# Designing a nanobody against deoxyuridine 5'-triphosphate nucleotidohydrolase

The target is deoxyuridine 5'-triphosphate nucleotidohydrolase from Actinomycetota: MPVDHADIPPHGENPTPAPEESSLRIRRQGPVPLPQRAHPDDAGLDLASAEEVVIPPGGRALVDTGLAVALPAGTVGLVCPRSGLAARHGITVLNGPGIVDAGYRGPVKVALHNTDLSESFALHVGDRIAQLVVVPFLAPRLDEVEDLDETVRAGAGFGSSGGFGAGRASTAADETTEG

The starting nanobody, numbered sequentially along its chain, is: EVQLVESGGGLVQAGGSLRLFCAASGFTFSSYDMAWLRQAPGKRREWVADINPGGRTNYADSVKDRFTISRDNAKNTVSLQMNSLKPEDTAIYFCARIVFRGVFGGSGYEDLYDYWGQGTQVTVSS

Predicted starting complex, target first:
Amino acid sequence: MPVDHADIPPHGENPTPAPEESSLRIRRQGPVPLPQRAHPDDAGLDLASAEEVVIPPGGRALVDTGLAVALPAGTVGLVCPRSGLAARHGITVLNGPGIVDAGYRGPVKVALHNTDLSESFALHVGDRIAQLVVVPFLAPRLDEVEDLDETVRAGAGFGSSGGFGAGRASTAADETTEG
Amino acid sequence: EVQLVESGGGLVQAGGSLRLFCAASGFTFSSYDMAWLRQAPGKRREWVADINPGGRTNYADSVKDRFTISRDNAKNTVSLQMNSLKPEDTAIYFCARIVFRGVFGGSGYEDLYDYWGQGTQVTVSS
């Protein structure tokens, strides 16, 4: 099946010359599903609970996913909340995003927080509780300096956050932020 | 006052076995995940195994199938049975109570453990 994704030259970057050979080596313990993307273009792999747990109102729980992963070198795993769980039930990842280092081989666990002040939240084995996003990262050496460079944008006296109620400032900020 | 006291360490020849014990007091033991960690000379502490209140266990790859973590909620103890010991298992072994699990990259970050025992030395000779 032909693909027209990253093979098409993007803005100013060379296209990826070959399909990705990337794979995520994964080990399961117990009857948990393998992570899947809900849609092919989604960044996140669904993580499911390997445990039965009830999170009381305002409470938290550490939930084992039954999975261990071997991330490719130079990448990091981000354990992120699921938007539906957050929006409908007020369940979030307490330390989100959780960090999984490429060398970690232990179980992936998710710290869930129930923000609802009156309703408990029940999890069953197989319920999707978070998502795992694998991304490359930079590990720069720190170069301590006394001053940071000014930027072209800072010449107007604005911070990076943009404008305020004055119309003049808003127009300038709009032009630069969209670049 | 939360206390964790390890015992059962010692000198053993390679291929031998030891069983470590951790006696817990001062908290509702049956409500907490518990872990064993170890620190070899010149190295950072590393996670070895953990066990939740219901008995679900996890193991580091280096000890899987050789070590067994267990707990007795009635006696407030957690144990580590160590079989087929190797010189690489030489370390101080610590019992710890988990506040968070290792979602933070799976290193046994000390920030994820709120109480520690004093440790028990295990030395495996060749």

All structures and binding effects here are computational predictions, not measurements.

## 1. What do F100→M and R101→L do in the binder's CDR3?

Predicted affinity is higher, and this variant becomes the parent sequence. F100 rests against the target's L62, L94 and A111, whereas methionine only grazes R60 and L62. Next door, an arginine with no stable partner gives way to a leucine that meets target L94. That hydrophobic pairing may outweigh the lost packing, though neither substitution is tested alone.

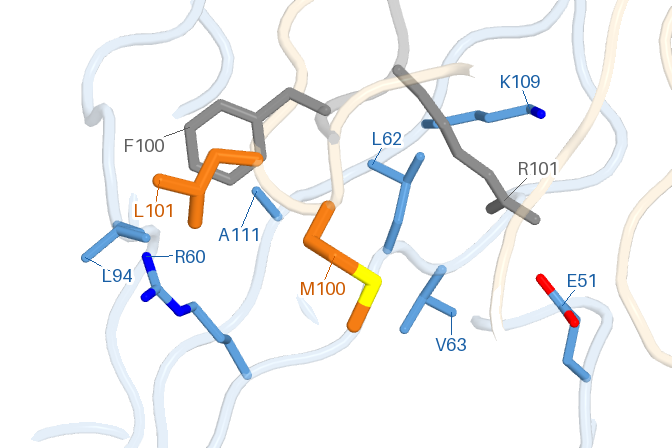
F100→M and R101→L near target R60, L62, L94 and A111, with old side chains gray, new ones orange and target residues blue. The close-ups each come from a single predicted structure, whose polar contacts are dashed; a bond that most other predictions lack is treated as absent in the text.

## 2. How does N58→F fare alongside G102→A?

The variant is expected to be a weaker binder and is dropped. In CDR2, N58 hydrogen-bonds to target D64 and lies against P107, while binder G102 skims target L62, N95 and A111. The variant cannot be placed reliably, but phenylalanine's inability to make that hydrogen bond is a plausible cost.

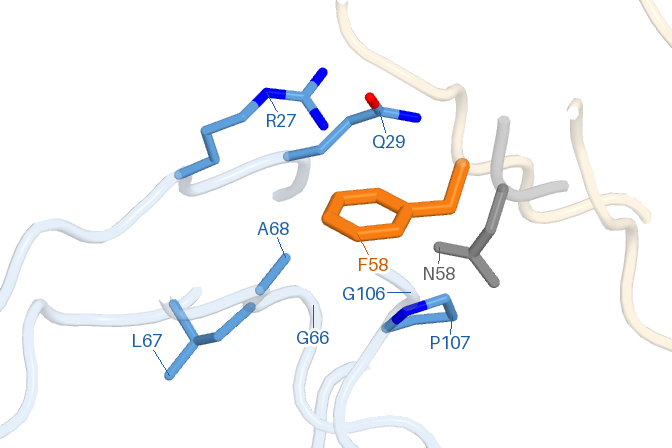
N58→F near target R27, Q29 and P107.

## 3. What comes of F104→L and G106→A in CDR3?

Predicted affinity is about the same, so the parent sequence stays. The binder's F104 packs against target Y104 and K109, and its G106 backbone hydrogen-bonds to target D101. Their replacements merely brush target N95 and I99, respectively. The contacts do not explain why these losses cost so little.

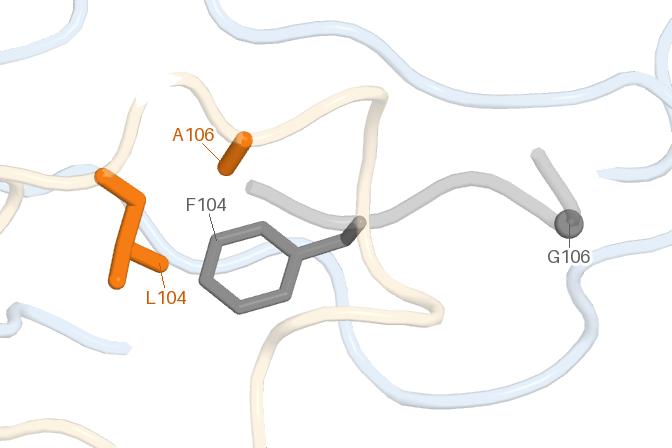
F104→L and G106→A, with the old binder laid onto the new pose.

## 4. How does the binder respond to D33→A and N58→H?

Predicted affinity is much lower, and neither is kept. In the parent sequence, D33 of CDR1 forms a salt bridge with target K109, and N58 bonds to target D64. Alanine removes the charge and histidine changes the hydrogen-bonding geometry, but without a dependable pose the cause remains open.

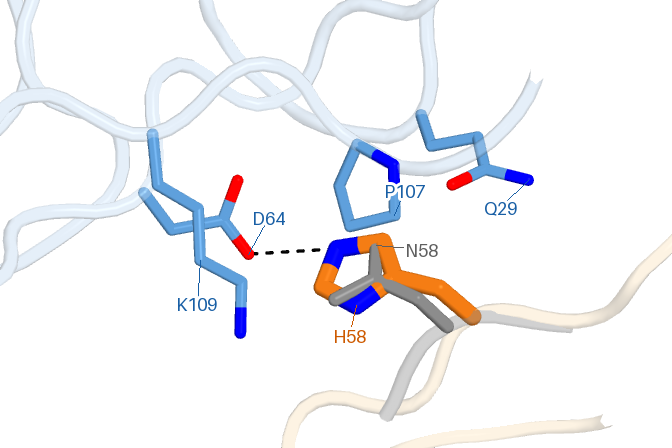
N58→H near target Q29, D64, P107 and K109.

## 5. What happens with D33→W and N52→R?

This variant is expected to be a far weaker binder and is set aside. It replaces two small polar residues: D33, paired with target K109, and N52 in CDR2, hydrogen-bonded to target E51. The bulkier side chains may crowd the interface, although their contacts cannot be modelled with confidence.

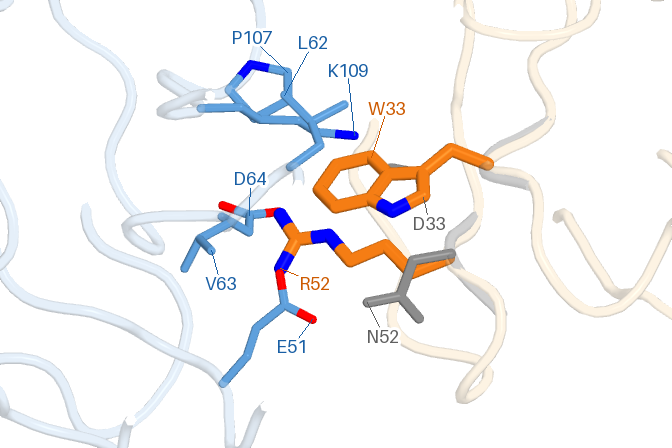
D33→W and N52→R laid onto the earlier pose, near target E51, L62, D64 and K109.

## 6. Where do D50→F and F104→Y take the binder?

They lead to much lower predicted affinity and are discarded. D50 in CDR2 makes another salt bridge to target K109, a residue that binder F104 also touches. No reliable structure emerges, but swapping an acid for a large neutral ring seems more disruptive than adding a hydroxyl to F104.

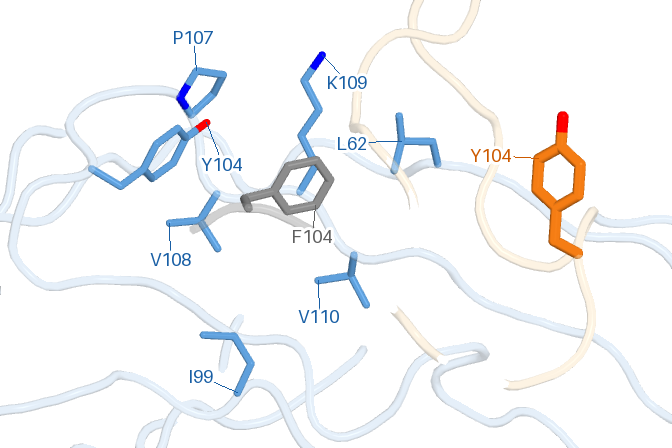
Binder F104→Y laid onto the earlier pose, near target I99, Y104 and K109.

## 7. What about D50→T with G105→R?

Predicted affinity is again far lower, leaving the parent sequence in place. Threonine cannot form the salt bridge to target K109, and arginine adds bulk where glycine lightly touches target I99, D101 and Y104. The pose is uncertain, but two different losing replacements suggest that the charge of D50 matters.

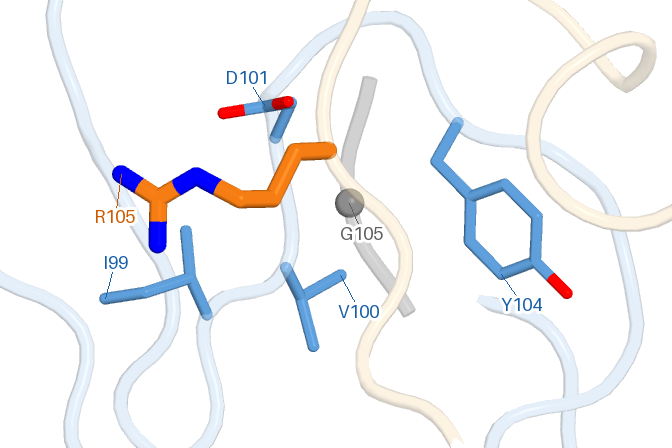
G105→R near target I99, V100, D101 and Y104.

## 8. How do N52→S and R56→F play out in CDR2?

The variant is expected to be a stronger binder and becomes the parent sequence. Serine preserves the hydrogen bond to target E51. R56 lies along target E51 and D64, with a salt bridge to D64 and a hydrogen bond to the Q29 backbone. Phenylalanine gives up both bonds but spreads across target Q29, A50, E51, D64 and G66.

Despite its acidic residues, this patch may suit a flat ring better than a flexible, charged chain. The pose also shifts: binder V103 gains packing with target V100, while framework W47 loses its packing with target G106.

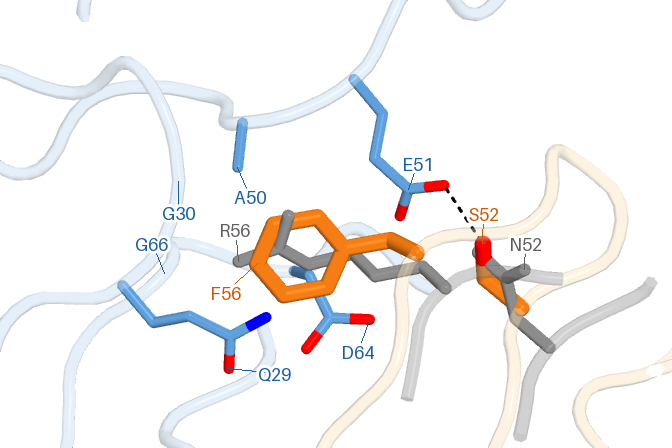
R56→F and N52→S near target Q29, A50, E51, D64 and G66.

## 9. What follows from D33→T and L112→A?

Predicted affinity is higher, and both join the parent sequence. Binder D33 packs against target L62 and pairs with K109, but now also sits near the negatively charged D64. Threonine only grazes L62 and K109, so relief from repulsion may be worth more than the salt bridge. Trimming L112 in CDR3 removes a faint contact with target Y104 and could also contribute.

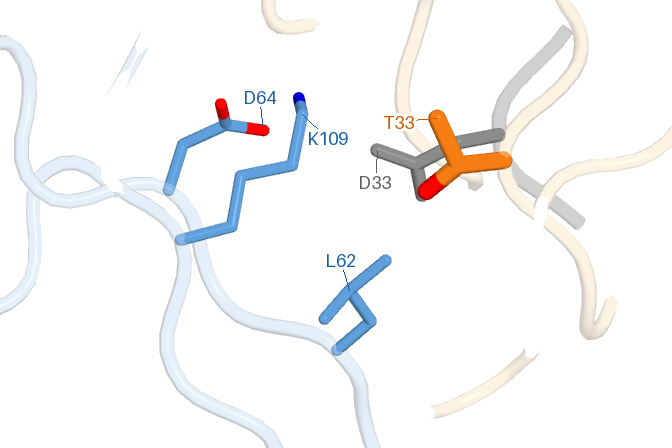
D33→T near target L62, D64 and K109.

## 10. What is the effect of F56→R with V103→L?

The result is expected to be a much weaker binder and is not kept. Arginine recovers its bonds to target Q29 and D64 but loses the ring's packing against Q29 and G66. In CDR3, V103 nestles against target I99 and V100 and bonds backbone to backbone with K109. Leucine instead makes a backbone hydrogen bond to target Y104, while binder F104 settles onto target I99, V100 and V108. Either rearrangement could be costly.

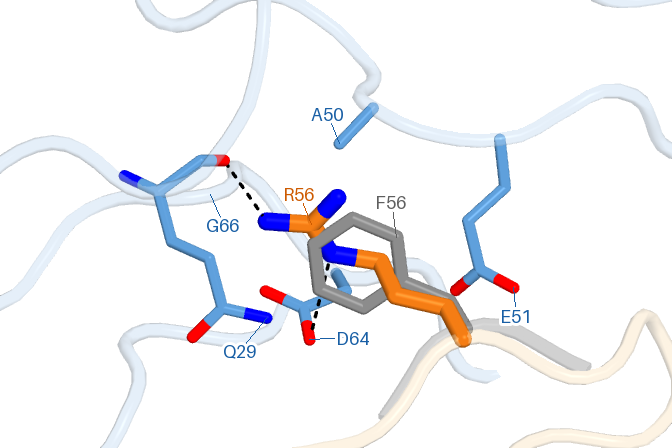
F56→R near target Q29, A50, E51, D64 and G66.

## 11. And if F56→R comes with N58→Y?

Predicted affinity is far lower, so the parent sequence stands. The binder gives up both the F56 ring and the N58 amide, which each contact target D64, and the new contacts cannot be assigned confidently. Phenylalanine, histidine and tyrosine at 58 all appear in losing pairs, suggesting that rings fit poorly there.

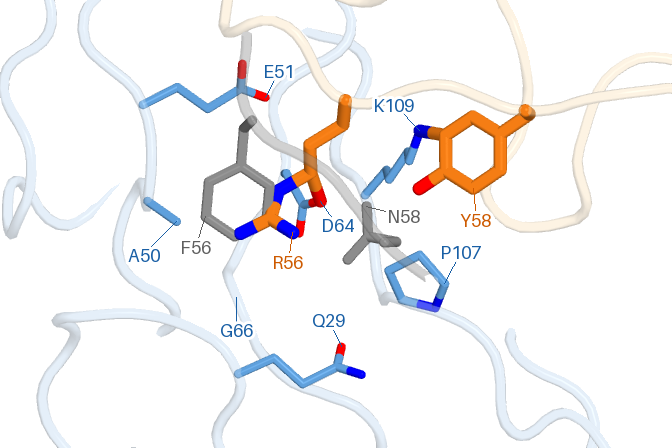
F56→R and N58→Y near target Q29, E51, D64 and P107.

## 12. What do T57→S and V103→Y bring?

Predicted affinity is essentially unchanged, and the variant is not adopted. Position 57 in CDR2 bonds to target Q29 through its backbone, which serine does too. Tyrosine at 103 loses valine's backbone bond with target K109 but keeps the packing against I99 and V100 and adds target Y104, perhaps an even trade.

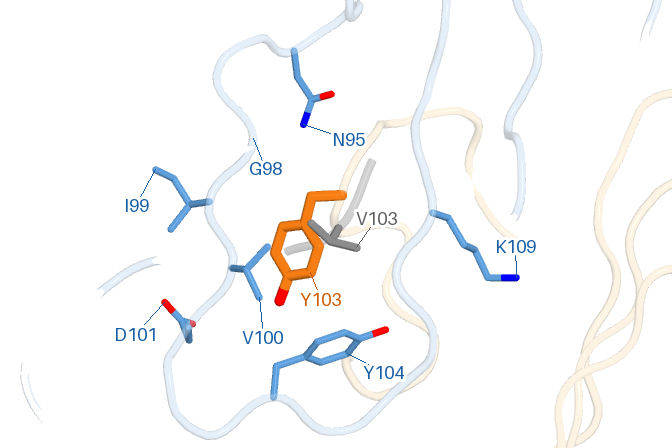
V103→Y near target I99, V100, Y104 and K109.

## 13. How do G54→H and L101→Y compare with the parent sequence?

Together they are expected to make a much weaker binder, and both are dropped. In CDR2, a glancing contact with target E51 becomes an equally light one with E52 and V53. Binder L101 now rests against target N95, whereas tyrosine meets L94. These modest differences do not explain so large a fall.

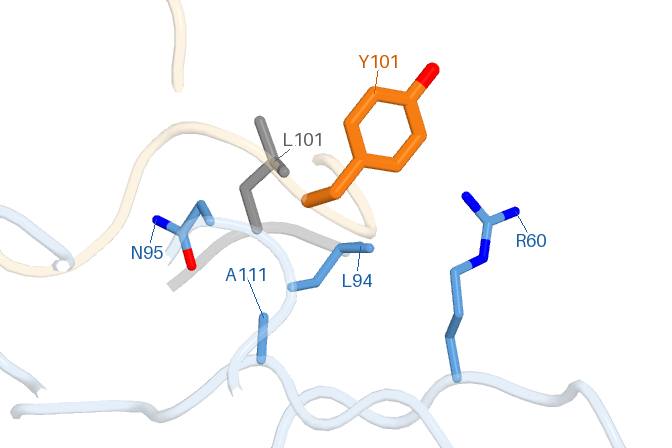
L101→Y near target R60, L94, N95 and A111.

## 14. What happens when T33→D and F56→R restore two starting residues?

Predicted affinity is much lower, and the parent sequence is retained. Aspartate turns threonine's light contacts into packing with target L62 and a salt bridge to K109. Arginine trades the ring's broad coverage for bonds to target Q29 and D64. These restored salt bridges apparently offer less than the neutral residues do.

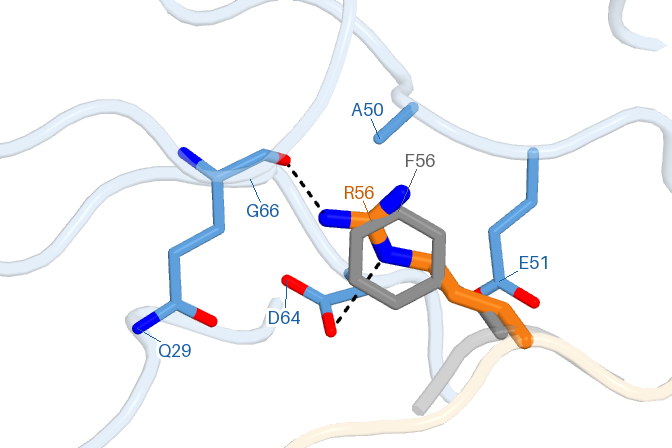
F56→R beside target Q29, E51 and D64.

## 15. What does F56→R do together with L101→R?

The variant is expected to be a far weaker binder and is not carried forward. Charged side chains replace the ring covering the target's A50 and E51 patch and the leucine against target N95. Lost packing is a reasonable explanation, though there is no trustworthy pose to confirm it.

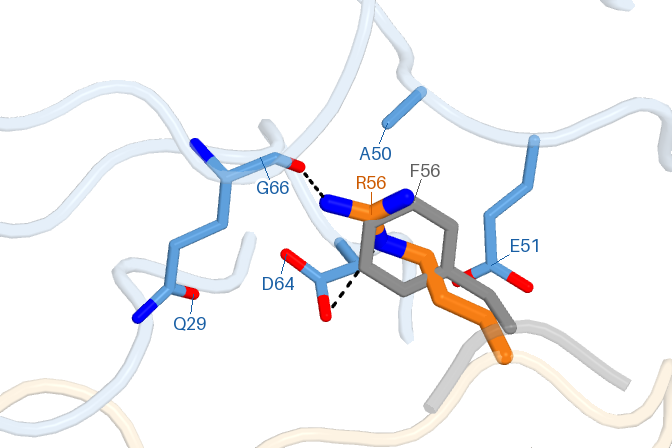
F56→R among target Q29, A50, E51, D64 and G66.

## What this target wants from a binder

The best design carries D33→T, N52→S, R56→F, F100→M, R101→L and L112→A. Its predicted affinity is much higher than the starting nanobody's, and its interface is modelled with moderate confidence.

Its sequence is: EVQLVESGGGLVQAGGSLRLFCAASGFTFSSYTMAWLRQAPGKRREWVADISPGGFTNYADSVKDRFTISRDNAKNTVSLQMNSLKPEDTAIYFCARIVMLGVFGGSGYEDAYDYWGQGTQVTVSS

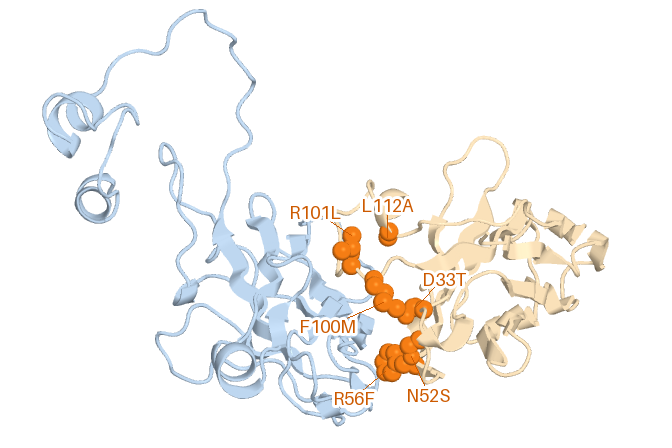
The final complex, with the target pale blue, the binder pale orange and side chains that differ from the start as orange spheres.

In CDR2, the predictions favor phenylalanine at 56 amid compact polar residues: an acid at 50 for target K109, a small hydrogen-bonding side chain at 52 for target E51, and asparagine at 58 for target D64. Position 57 works through its backbone and accepts serine or threonine. In CDR1, neutral threonine appears preferable to aspartate at 33.

In CDR3, they favor hydrophobic side chains, with M100 against target R60, L101 against target N95, and V103 against target I99 and V100. The backbones of G102 and V103 add bonds to target N95 and K109. From the framework, W47 meets target P107 and D61 pairs with target R27.

The predictions argue against arginine at 56, rings at 58 and removing the acid at 50. Every substitution comes paired with another, so these lessons are inferences from recurring patterns.